The target was a type II toxin-antitoxin system RelE/ParE family toxin from Pseudomonadota.

Target sequence: MPELEWTELARADLLAIVDYISDDNPDAAQRLKDDIEAKTAKLSEYPKLYRPGRILGTRELVVWANYVIVYSEDPFVVRILRVLHAAQQWPPAAAVSSSNPASQ

Starting antibody Fv, numbered sequentially along each chain: VH: EVQLLESGGGLVQPGGSLRLSCAASGFIFSLFYMSWVRQAPGKGLEWVSTIDTFDGGTYDAESVKGRFTISRDNSKNTLYLQMNSLRAEDTAVYYCAKEKVTVSNDQPNYYLNPWGQGTLVTVSS VL: QSALTQPRSVSGSPGQSVTISCTGTRSNIGDSDGVSWYQQHPGKAPKVIIYDVSKRPSGVPDRFSGSKSGNTASLTISGLQAEDEADYYCSARENYRWLFGGGTKVTVL

Predicted starting complex, target first:
């Protein structure tokens, strides 16, 4: 089974989202963090379970309809790259030329 | 309302020990990085130690490494600083602070907000 | 000594502008967008007034502004008022470690 790894940017994405929600609804912030961690932890067993991502070489896992976990996988590692709210711009303007048409 | 309240300061002799506490309320304590920052009388701010929320990792200033230990008890919403082998230069007001994180241009950025009101530690022979 | 260099003091008259510099290295200031500034009145805890180089928390007056050029961050207080008399610290985070400037005392004449 591949190892699960979180990039520093993905950890920061998660904490920024959770901190934002926690200002108004701490219990929802806790549940979101727990759900994201639980679902990403299963990616070691099922790295290809979720759809190909909008960036080539990535996959996307949707949580609570509104949050997108962007990850990559290979035989040795599943790497969580980003945690995004659906209203955030993705992919970045600089990466649009490498967008994955199949992710539609 | 987010609140941080330090306690446990006092007068201690060189070589002694003291444990500081920081009681947190108004947020889910277990979700956030926390830091200790100190200020000697008439001096500037000096970072002491930080504890993360992912791996239980700790990061200490070189001036306190091996003598001070940051810890947290998430069930009590409390941050701690165990201070051993105290020296006169450890005399300071000790603040706890909550880390905030933002992400812009695909880069994480950090600042400290809020801060507690501080607790005074005096190390005197 | 402080990892970040600030002037010891600056002064201005009410209504004027003062600027405080904070000079570091490429790794902690130049390439970083995480510079923050803290205001501290005597006997009080520090309070963040600028984060992410130039952003203000809610409740901080817009006469406080921040910028960065090269390895130097700057805090500008325009329309100086008596309550702005305080100590000001810049800060950056590098590899989970916090760096602070030595502090600048702002005096309102």
């Amino acid at each position: 089974m591949p190892e699960l790894e979180w990039t520093e940017l993905a950890r920061a994405d998660l904490l920024a989202i959770v901190d934002y929600i926690s200002d108004d609804n701490p219990d929802a912030a806790q549940r979101l963090k727990d759900d994201i961690e639980a679902k990403t932890a299963k990616l070691s067993e099922y790295p290809k379970l979720y759809r190909p991502g909008r960036i080539l070489g990535t996959r996307e896992l949707v949580v609570w309809a509104n949050y997108v976990i962007v990850y990559s996988e290979d035989p040795f590692v599943v790497r969580i790259l980003r945690v995004l709210h659906a209203a955030q711009q993705w992919p970045p303007a600089a990466a649009v030329s490498s967008s994955n048409p199949a992710s539609q | 309302e987010v609140q941080l309240l330090e306690s446990g300061g006092g007068l201690v002799q060189p070589g002694g020990s003291l444990r500081l506490s920081c009681a947190a309320s108004g947020f889910i304590f277990s979700l956030f990085y926390m830091s200790w920052v100190r200020q000697a009388p008439g001096k500037g701010l000096e970072w002491v130690s930080t504890i993360d929320t992912f791996d239980g990792g700790t990061y200490d200033a070189e001036s306190v490494k091996g003598r001070f230990t940051i810890s947290r008890d998430n069930s009590k919403n409390t941050l701690y600083l165990q201070m051993n082998s105290l020296r006169a230069e450890d005399t300071a007001v000790y603040y706890c602070a909550k880390e905030k994180v933002t992400v812009s241009n695909d880069q994480p950025n950090y600042y400290l907000n809020p801060w507690g009101q501080g607790t005074l530690v005096t190390v005197s022979s | 000594q402080s990892a970040l260099t600030q002037p010891r003091s600056v002064s201005g008259s009410p209504g004027q502008s003062v600027t405080i510099s904070c000079t570091g290295t490429r790794s902690n200031i130049g390439d970083s967008d995480g510079v923050s500034w803290y205001q501290q009145h005597p006997g009080k805890a520090p309070k963040v007034i600028i984060y992410d180089v130039s952003k203000r928390p809610s409740g901080v007056p817009d006469r406080f502004s921040g910028s960065k050029s090269g390895n130097t961050a700057s805090l500008t207080i325009s329309g100086l008022q008596a309550e702005d008399e305080a100590d000001y610290y810049c800060s950056a985070r590098e590899n989970y470690r916090w760096l602070f400037g030595g502090g600048t005392k702002v005096t309102v004449l």

Every structure and binding outcome described here was computed, not measured.

## Variant 1: H:Ser30→Arg and H:Asp106→Asn

We began with two changes; H: and L: mark the antibody's heavy and light chains, and target residues have no prefix. H:Ser30 grazed Gln30, while H:Asp106 formed a salt bridge with Arg82. With arginine and asparagine in their places, predicted binding rose, and this became the baseline, the design to build on.

H:Arg30 lay against Gln30, hydrogen-bonded to it and formed a salt bridge with Asp34, while H:Asn106 held Arg82 through a hydrogen bond. The arginine's reach and charge plausibly helped, though neither change was tested alone.

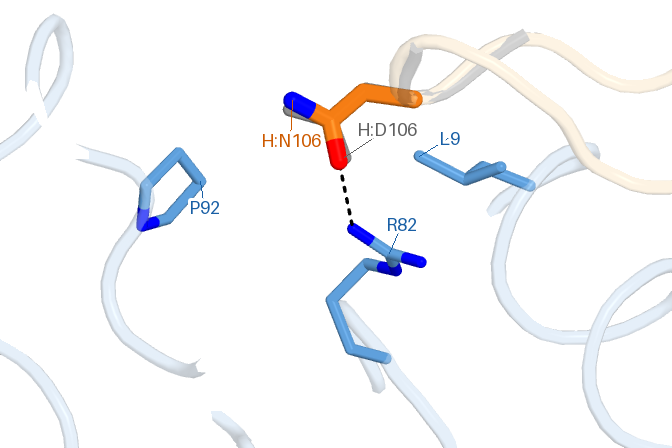
H:Asp106→Asn, with the old side chain gray, the new one orange, and target residues Leu9, Arg82 and Pro92 blue. Only one of the repeated predictions is pictured each time, with dashes for its possible hydrogen bonds; a bond that most other predictions lack is treated as absent in the text.

## Variant 2: H:Thr53→Trp

H:Thr53 made a backbone hydrogen bond to Lys33. Tryptophan rendered the antibody a far weaker binder in the model, and the baseline stood. The new ring rested on Arg11 and Leu15, but the hydrogen bond vanished and neighbouring H:Phe54 lost Leu14 and Leu15. The bulk probably displaced a well-seated neighbour.

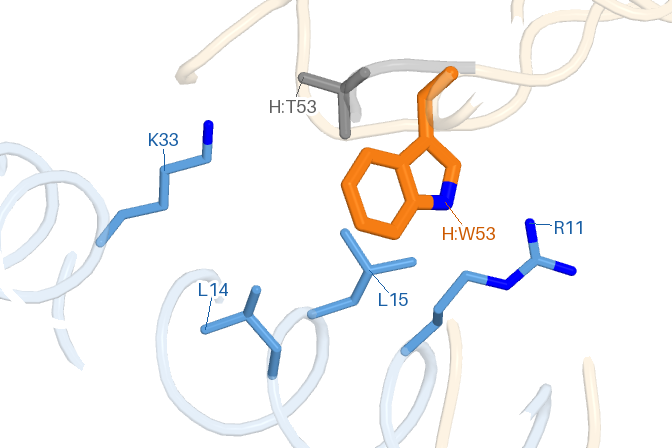
H:Thr53→Trp beside Arg11, Leu14, Leu15 and Lys33.

## Variant 3: H:Thr53→Ala and L:Arg93→Trp

The same threonine changed along with L:Arg93, which had a salt bridge to Glu8. The predicted interaction benefited, and both changes entered the baseline.

H:Ala53 kept the bond to Lys33, which needed only its backbone. L:Trp93 hydrogen-bonded to Glu8, and H:Phe54 gained contact with Lys33. A smaller residue may have let the heavy-chain loop settle, but either change could have supplied the gain.

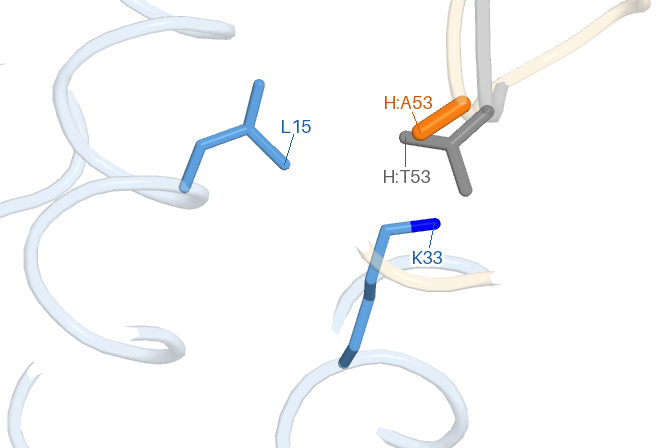
H:Thr53→Ala with Leu15 and Lys33.

## Variant 4: H:Asp52→Ile and H:Val103→Ile

H:Asp52 paired with the charge of Arg11, and H:Val103 sat against Ala12. With isoleucine at both, modelled binding dropped sharply, and the pair was discarded. No reliable bound arrangement emerged, so there were no contacts to explain the loss.

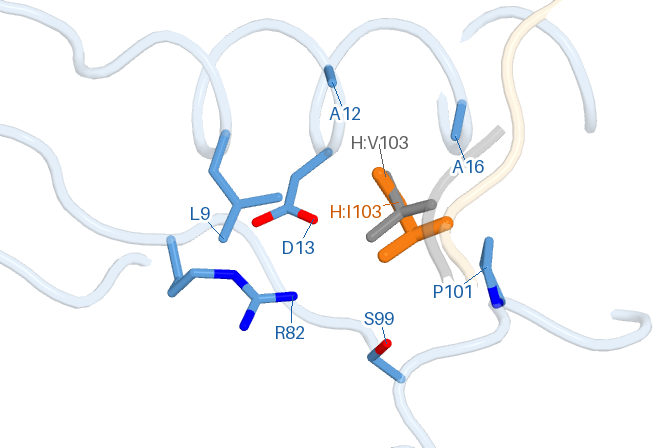
H:Val103→Ile amid target residues including Leu9, Ala12, Asp13 and Ala16.

## Variant 5: H:Gly57→Asp

H:Gly57 had no consistent contact with the target. Aspartate made the antibody a weaker predicted binder, so glycine stayed. The new side chain found no partner either, leaving the result unexplained by contacts; perhaps the loop needed glycine's backbone freedom.

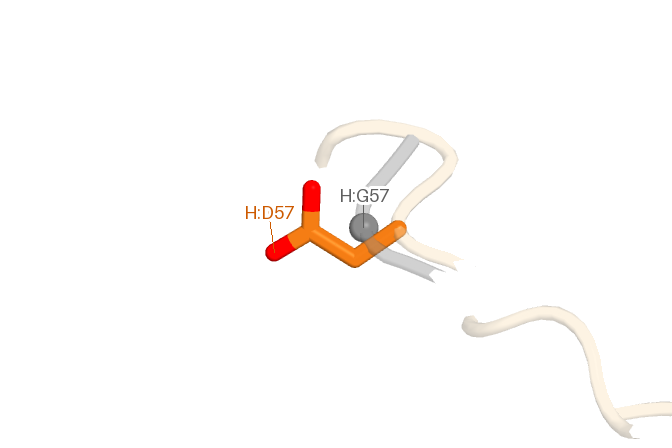
H:Gly57→Asp, with no target residue near enough to draw.

## Variant 6: H:Thr102→Ser

H:Thr102 likewise lacked a regular partner. With serine, the computed interaction was essentially unaffected, and the baseline stood. Serine brushed Ala16, and H:Val103 picked up Leu9 and Asp13, but these extra contacts apparently added little.

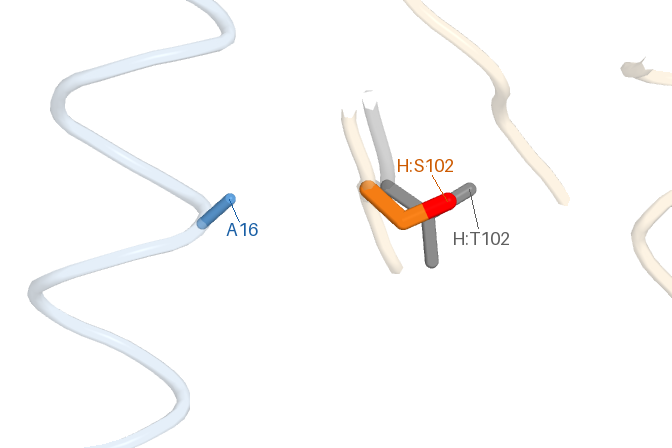
H:Thr102→Ser near Ala16.

## Variant 7: H:Leu31→Met and H:Thr102→Ile

H:Leu31 nestled against Ala29, Gln30 and Lys33, whereas H:Thr102 had no lasting contact. When both changed, predicted binding fell steeply, and neither change was kept.

Methionine retained those partners and added Val18; isoleucine engaged nothing. However, H:Phe54 lost Lys33, and H:Arg30 came close to that lysine. Repulsion between the two positive charges may have contributed.

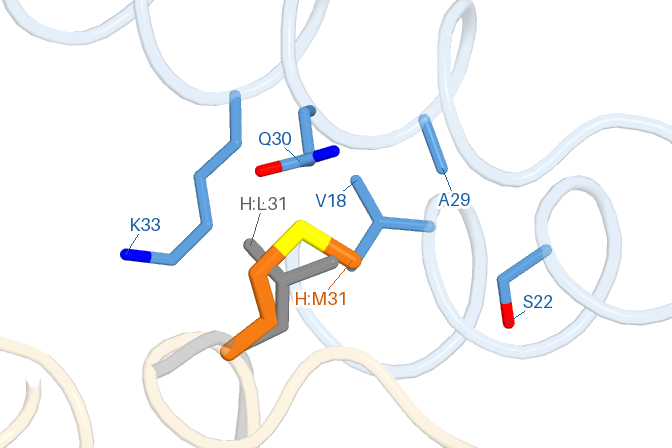
H:Leu31→Met among Val18, Ser22, Ala29, Gln30 and Lys33.

## Variant 8: H:Ile28→Asn and H:Val101→Leu

H:Ile28 leaned on Pro26 and Gln30, and H:Val101 on Ala12, Leu15 and Ala16. The changes left the antibody a much poorer binder by prediction, and were dropped. The model could not place it on the target with confidence. Lost hydrophobic contact at one site or crowding at the other was conceivable, but only as a guess.

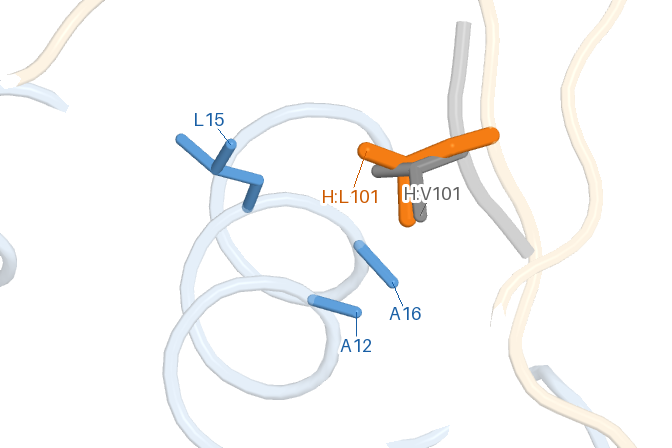
H:Val101→Leu with Ala12, Leu15 and Ala16.

## Variant 9: H:Leu31→Met

Here methionine alone replaced the leucine touching Ala29, Gln30 and Lys33. The modelled interaction suffered, and leucine stayed.

Methionine reached the same residues, but H:Phe54 lost its packing against Lys33, as did H:Tyr110 against Glu8. Branched leucine probably fitted better than the flexible chain. The loss was smaller than in variant 7, suggesting that H:Thr102→Ile had added harm there.

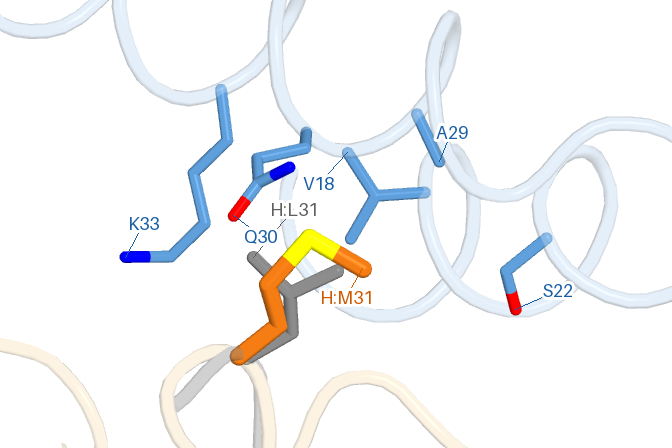
H:Leu31→Met alongside Val18, Ser22, Ala29, Gln30 and Lys33.

## Variant 10: H:Tyr33→Phe

H:Tyr33 rested on Leu15, and this change removed just its hydroxyl. Binding dropped heavily, according to the model, so tyrosine remained.

The ring still met Leu15, and H:Lys98 gained a salt bridge to Asp19. Yet H:Arg30 lost its hydrogen bond to Gln30, and packing lapsed between H:Phe54 and Lys33 and between H:Tyr110 and Glu8. The hydroxyl may have helped organize the loops; its local contacts did not explain the cost.

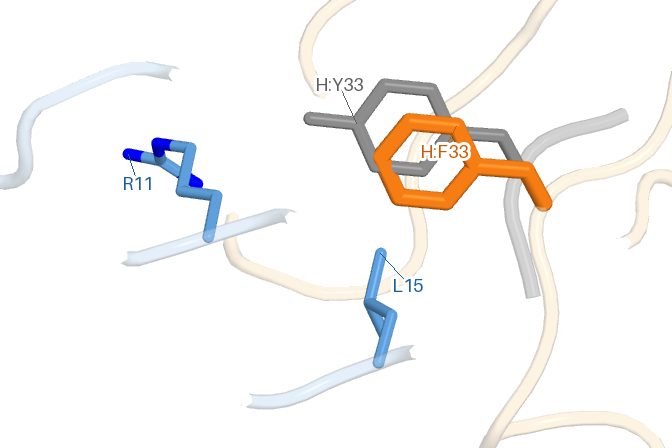
H:Tyr33→Phe beside Arg11 and Leu15.

## Variant 11: H:Ile28→Asp

H:Ile28 covered Pro26 and Gln30. Aspartate rendered the antibody far less able to bind in the prediction, and was rejected. It only skimmed those residues, and H:Phe54 slipped off Lys33. A short, charged side chain that prefers water was probably a poor match for proline's nonpolar ring.

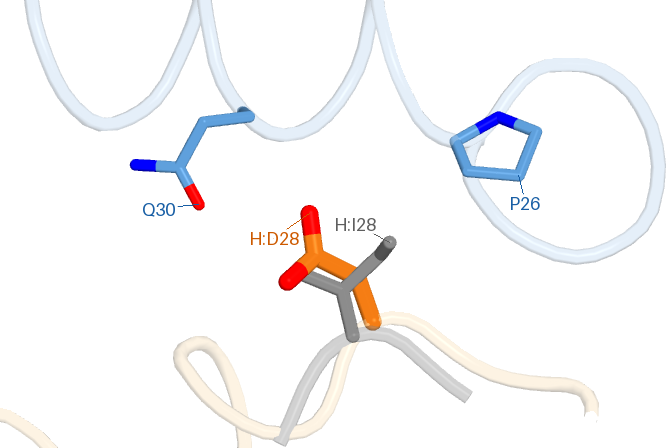
H:Ile28→Asp with Pro26 and Gln30.

## Variant 12: H:Ile28→Gly and H:Tyr33→Leu

This variant altered both the isoleucine on Pro26 and Gln30 and the tyrosine on Leu15. The computed interaction suffered badly, leaving the baseline in place.

Glycine had no side chain to cover its patch, while leucine still reached Leu15. H:Lys100 gained packing against Asp19, and H:Tyr110 lost it against Glu8. Both changed positions had been sensitive on their own, so either could have been responsible.

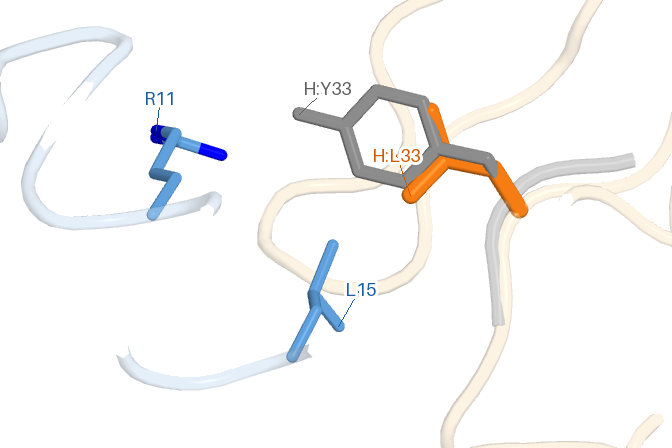
H:Tyr33→Leu near Arg11 and Leu15.

## Variant 13: H:Phe29→Ile

H:Phe29 made no sustained contact with the target. With isoleucine there, predicted binding rose, and this became the baseline.

Isoleucine did not engage the target either, but H:Phe32 gained Val18 and Ser22, and H:Ala53 gained Leu15. Position 29 usually points into an antibody's core, so the change may have reseated the loop from beneath. Meanwhile, H:Phe54 lost Lys33, and H:Asp52 and H:Asp55 lost their salt bridges to Arg11. Those contacts were apparently dispensable here, a caution against blaming earlier losses on them alone.

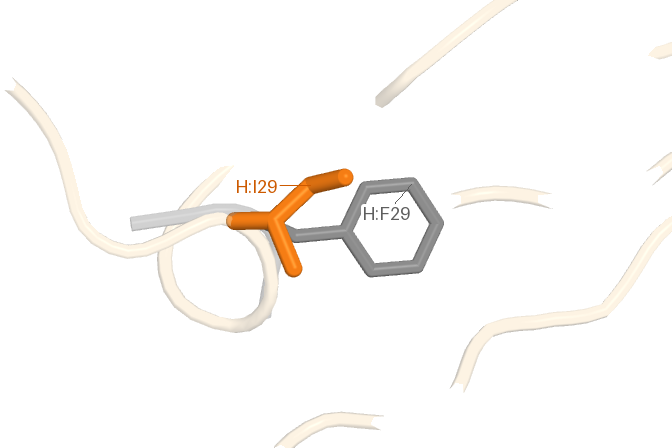
H:Phe29→Ile, with no target residue within drawing range.

## Variant 14: H:Leu31→His and H:Val103→Leu

H:Leu31 now touched Val18, Ala29, Gln30 and Lys33, and H:Val103 touched Ala12. The changes made the antibody a far weaker modelled binder, and were set aside.

Histidine hydrogen-bonded to Lys33 but gave up Val18 and Ala29, while H:Leu103 merely grazed Asp13. H:Arg30 left Gln30 for a salt bridge with Glu37, close to the like charge of Lys33. The new polar bonds apparently could not repay the lost packing.

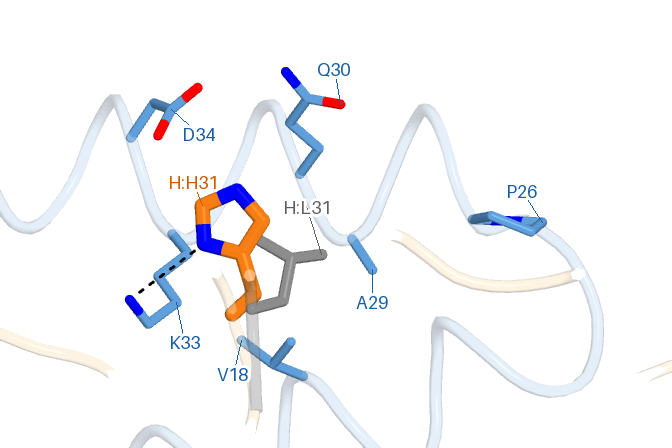
H:Leu31→His among Val18, Pro26, Ala29, Gln30, Lys33 and Asp34.

## Variant 15: L:Asp52→Ser

L:Asp52 had no stable partner on the target. The predicted interaction was about the same with serine, and the baseline stood. Serine also made no lasting contact, so this charge probably mattered little.

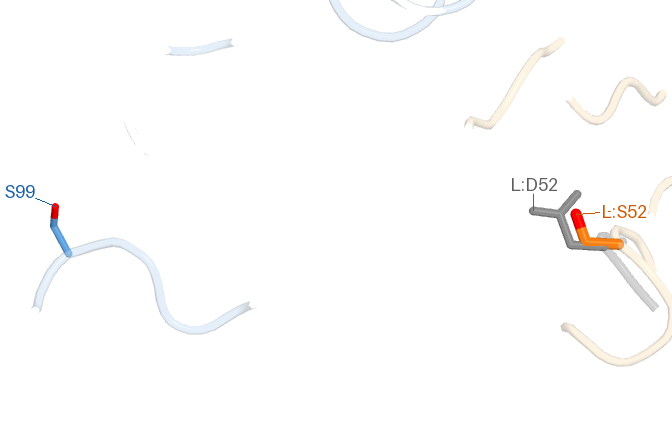
L:Asp52→Ser with Ser99.

## Variant 16: H:Arg30→Thr and H:Ala53→Gln

H:Arg30 held Gln30 and Asp34, while H:Ala53 touched Leu15 and bonded through its backbone to Lys33. When both were replaced, computed binding plunged, and the baseline was retained.

Threonine reached neither of arginine's partners. Glutamine kept Leu15 but lost the backbone bond, as tryptophan had. Either loss could have mattered, and a new contact between H:Asn106 and Leu9 did not compensate.

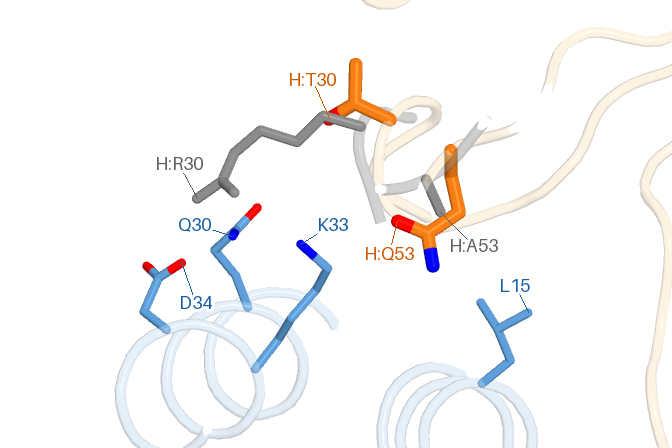
H:Arg30→Thr and H:Ala53→Gln with Leu15, Gln30, Lys33 and Asp34.

## Variant 17: H:Leu31→Gln and H:Val103→Ile

We returned to the leucine among Val18, Ala29, Gln30 and Lys33, and the valine on Ala12. These changes rendered the antibody a much weaker predicted binder, and were not kept.

Glutamine hydrogen-bonded to Ser22, Gln30 and the Pro26 backbone, and isoleucine added Leu9. But position 31 lost Lys33, H:Ile28 lost Gln30, and H:Phe32 lost Val18 and Ser22. Burying a polar group and disturbing its neighbours may have outweighed the new bonds, though isoleucine's share was unknown.

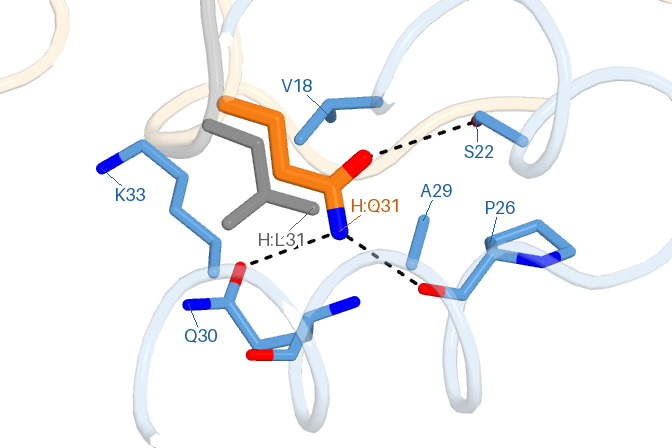
H:Leu31→Gln among Val18, Ser22, Pro26, Ala29, Gln30 and Lys33.

## Variant 18: H:Gly26→Val and L:Asp52→Ser

H:Gly26 lightly brushed Ser22 and Pro26, and L:Asp52 had no regular contact. The modelled interaction was largely unaffected, so the baseline stayed. Valine only skimmed Pro26, serine found no partner, and H:Ala53 lost Leu15. Both changed sites seemed peripheral enough to tolerate substitution.

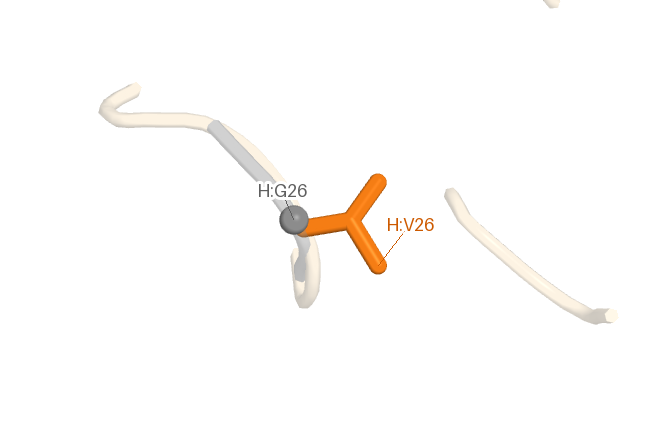
H:Gly26→Val, with no target residue close enough to show.

## What the predictions favored

The best design was variant 13, carrying H:Phe29→Ile, H:Ser30→Arg, H:Thr53→Ala, H:Asp106→Asn and L:Arg93→Trp. Its predicted binding was far better than the starting antibody's, and its interface was modelled with confidence.

Its sequence: VH: EVQLLESGGGLVQPGGSLRLSCAASGFIIRLFYMSWVRQAPGKGLEWVSTIDAFDGGTYDAESVKGRFTISRDNSKNTLYLQMNSLRAEDTAVYYCAKEKVTVSNNQPNYYLNPWGQGTLVTVSS VL: QSALTQPRSVSGSPGQSVTISCTGTRSNIGDSDGVSWYQQHPGKAPKVIIYDVSKRPSGVPDRFSGSKSGNTASLTISGLQAEDEADYYCSAWENYRWLFGGGTKVTVL

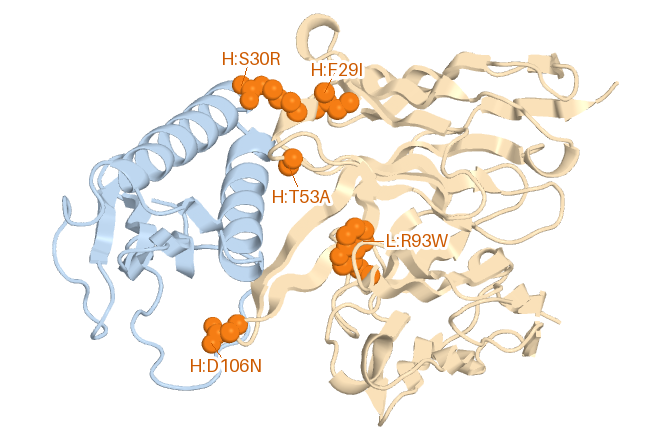
The whole final complex, with the target pale blue, the binder pale orange and side chains that differ from the start as orange spheres.

The predictions favored closely fitted nonpolar side chains against the target's helices: H:Ile28 on Pro26, H:Leu31 on Val18 and Ala29, H:Phe32 on Val18, and H:Phe54 on Leu14 and Leu15. They also favored tyrosine, hydroxyl included, at H:33, a small residue at H:53, and isoleucine over phenylalanine at H:29. Compact H:Val101, H:Val103 and H:Pro108 covered Ala12; enlarging either valine fared poorly, though always alongside another change.

Polar partners completed the modelled interface: H:Arg30 for Gln30 and Asp34, H:Lys98 and H:Lys100 for Asp19, H:Asn106 for Arg82, and H:Tyr110 for Glu8.

The predictions argued against charge at H:28, methionine at H:31, bulk at H:53 and aspartate at H:57. Paired changes also cast doubt on polar residues at H:31 and a short side chain at H:30. Above all, they favored preserving the fit of the heavy-chain loops over adding contacts at their neighbours' expense.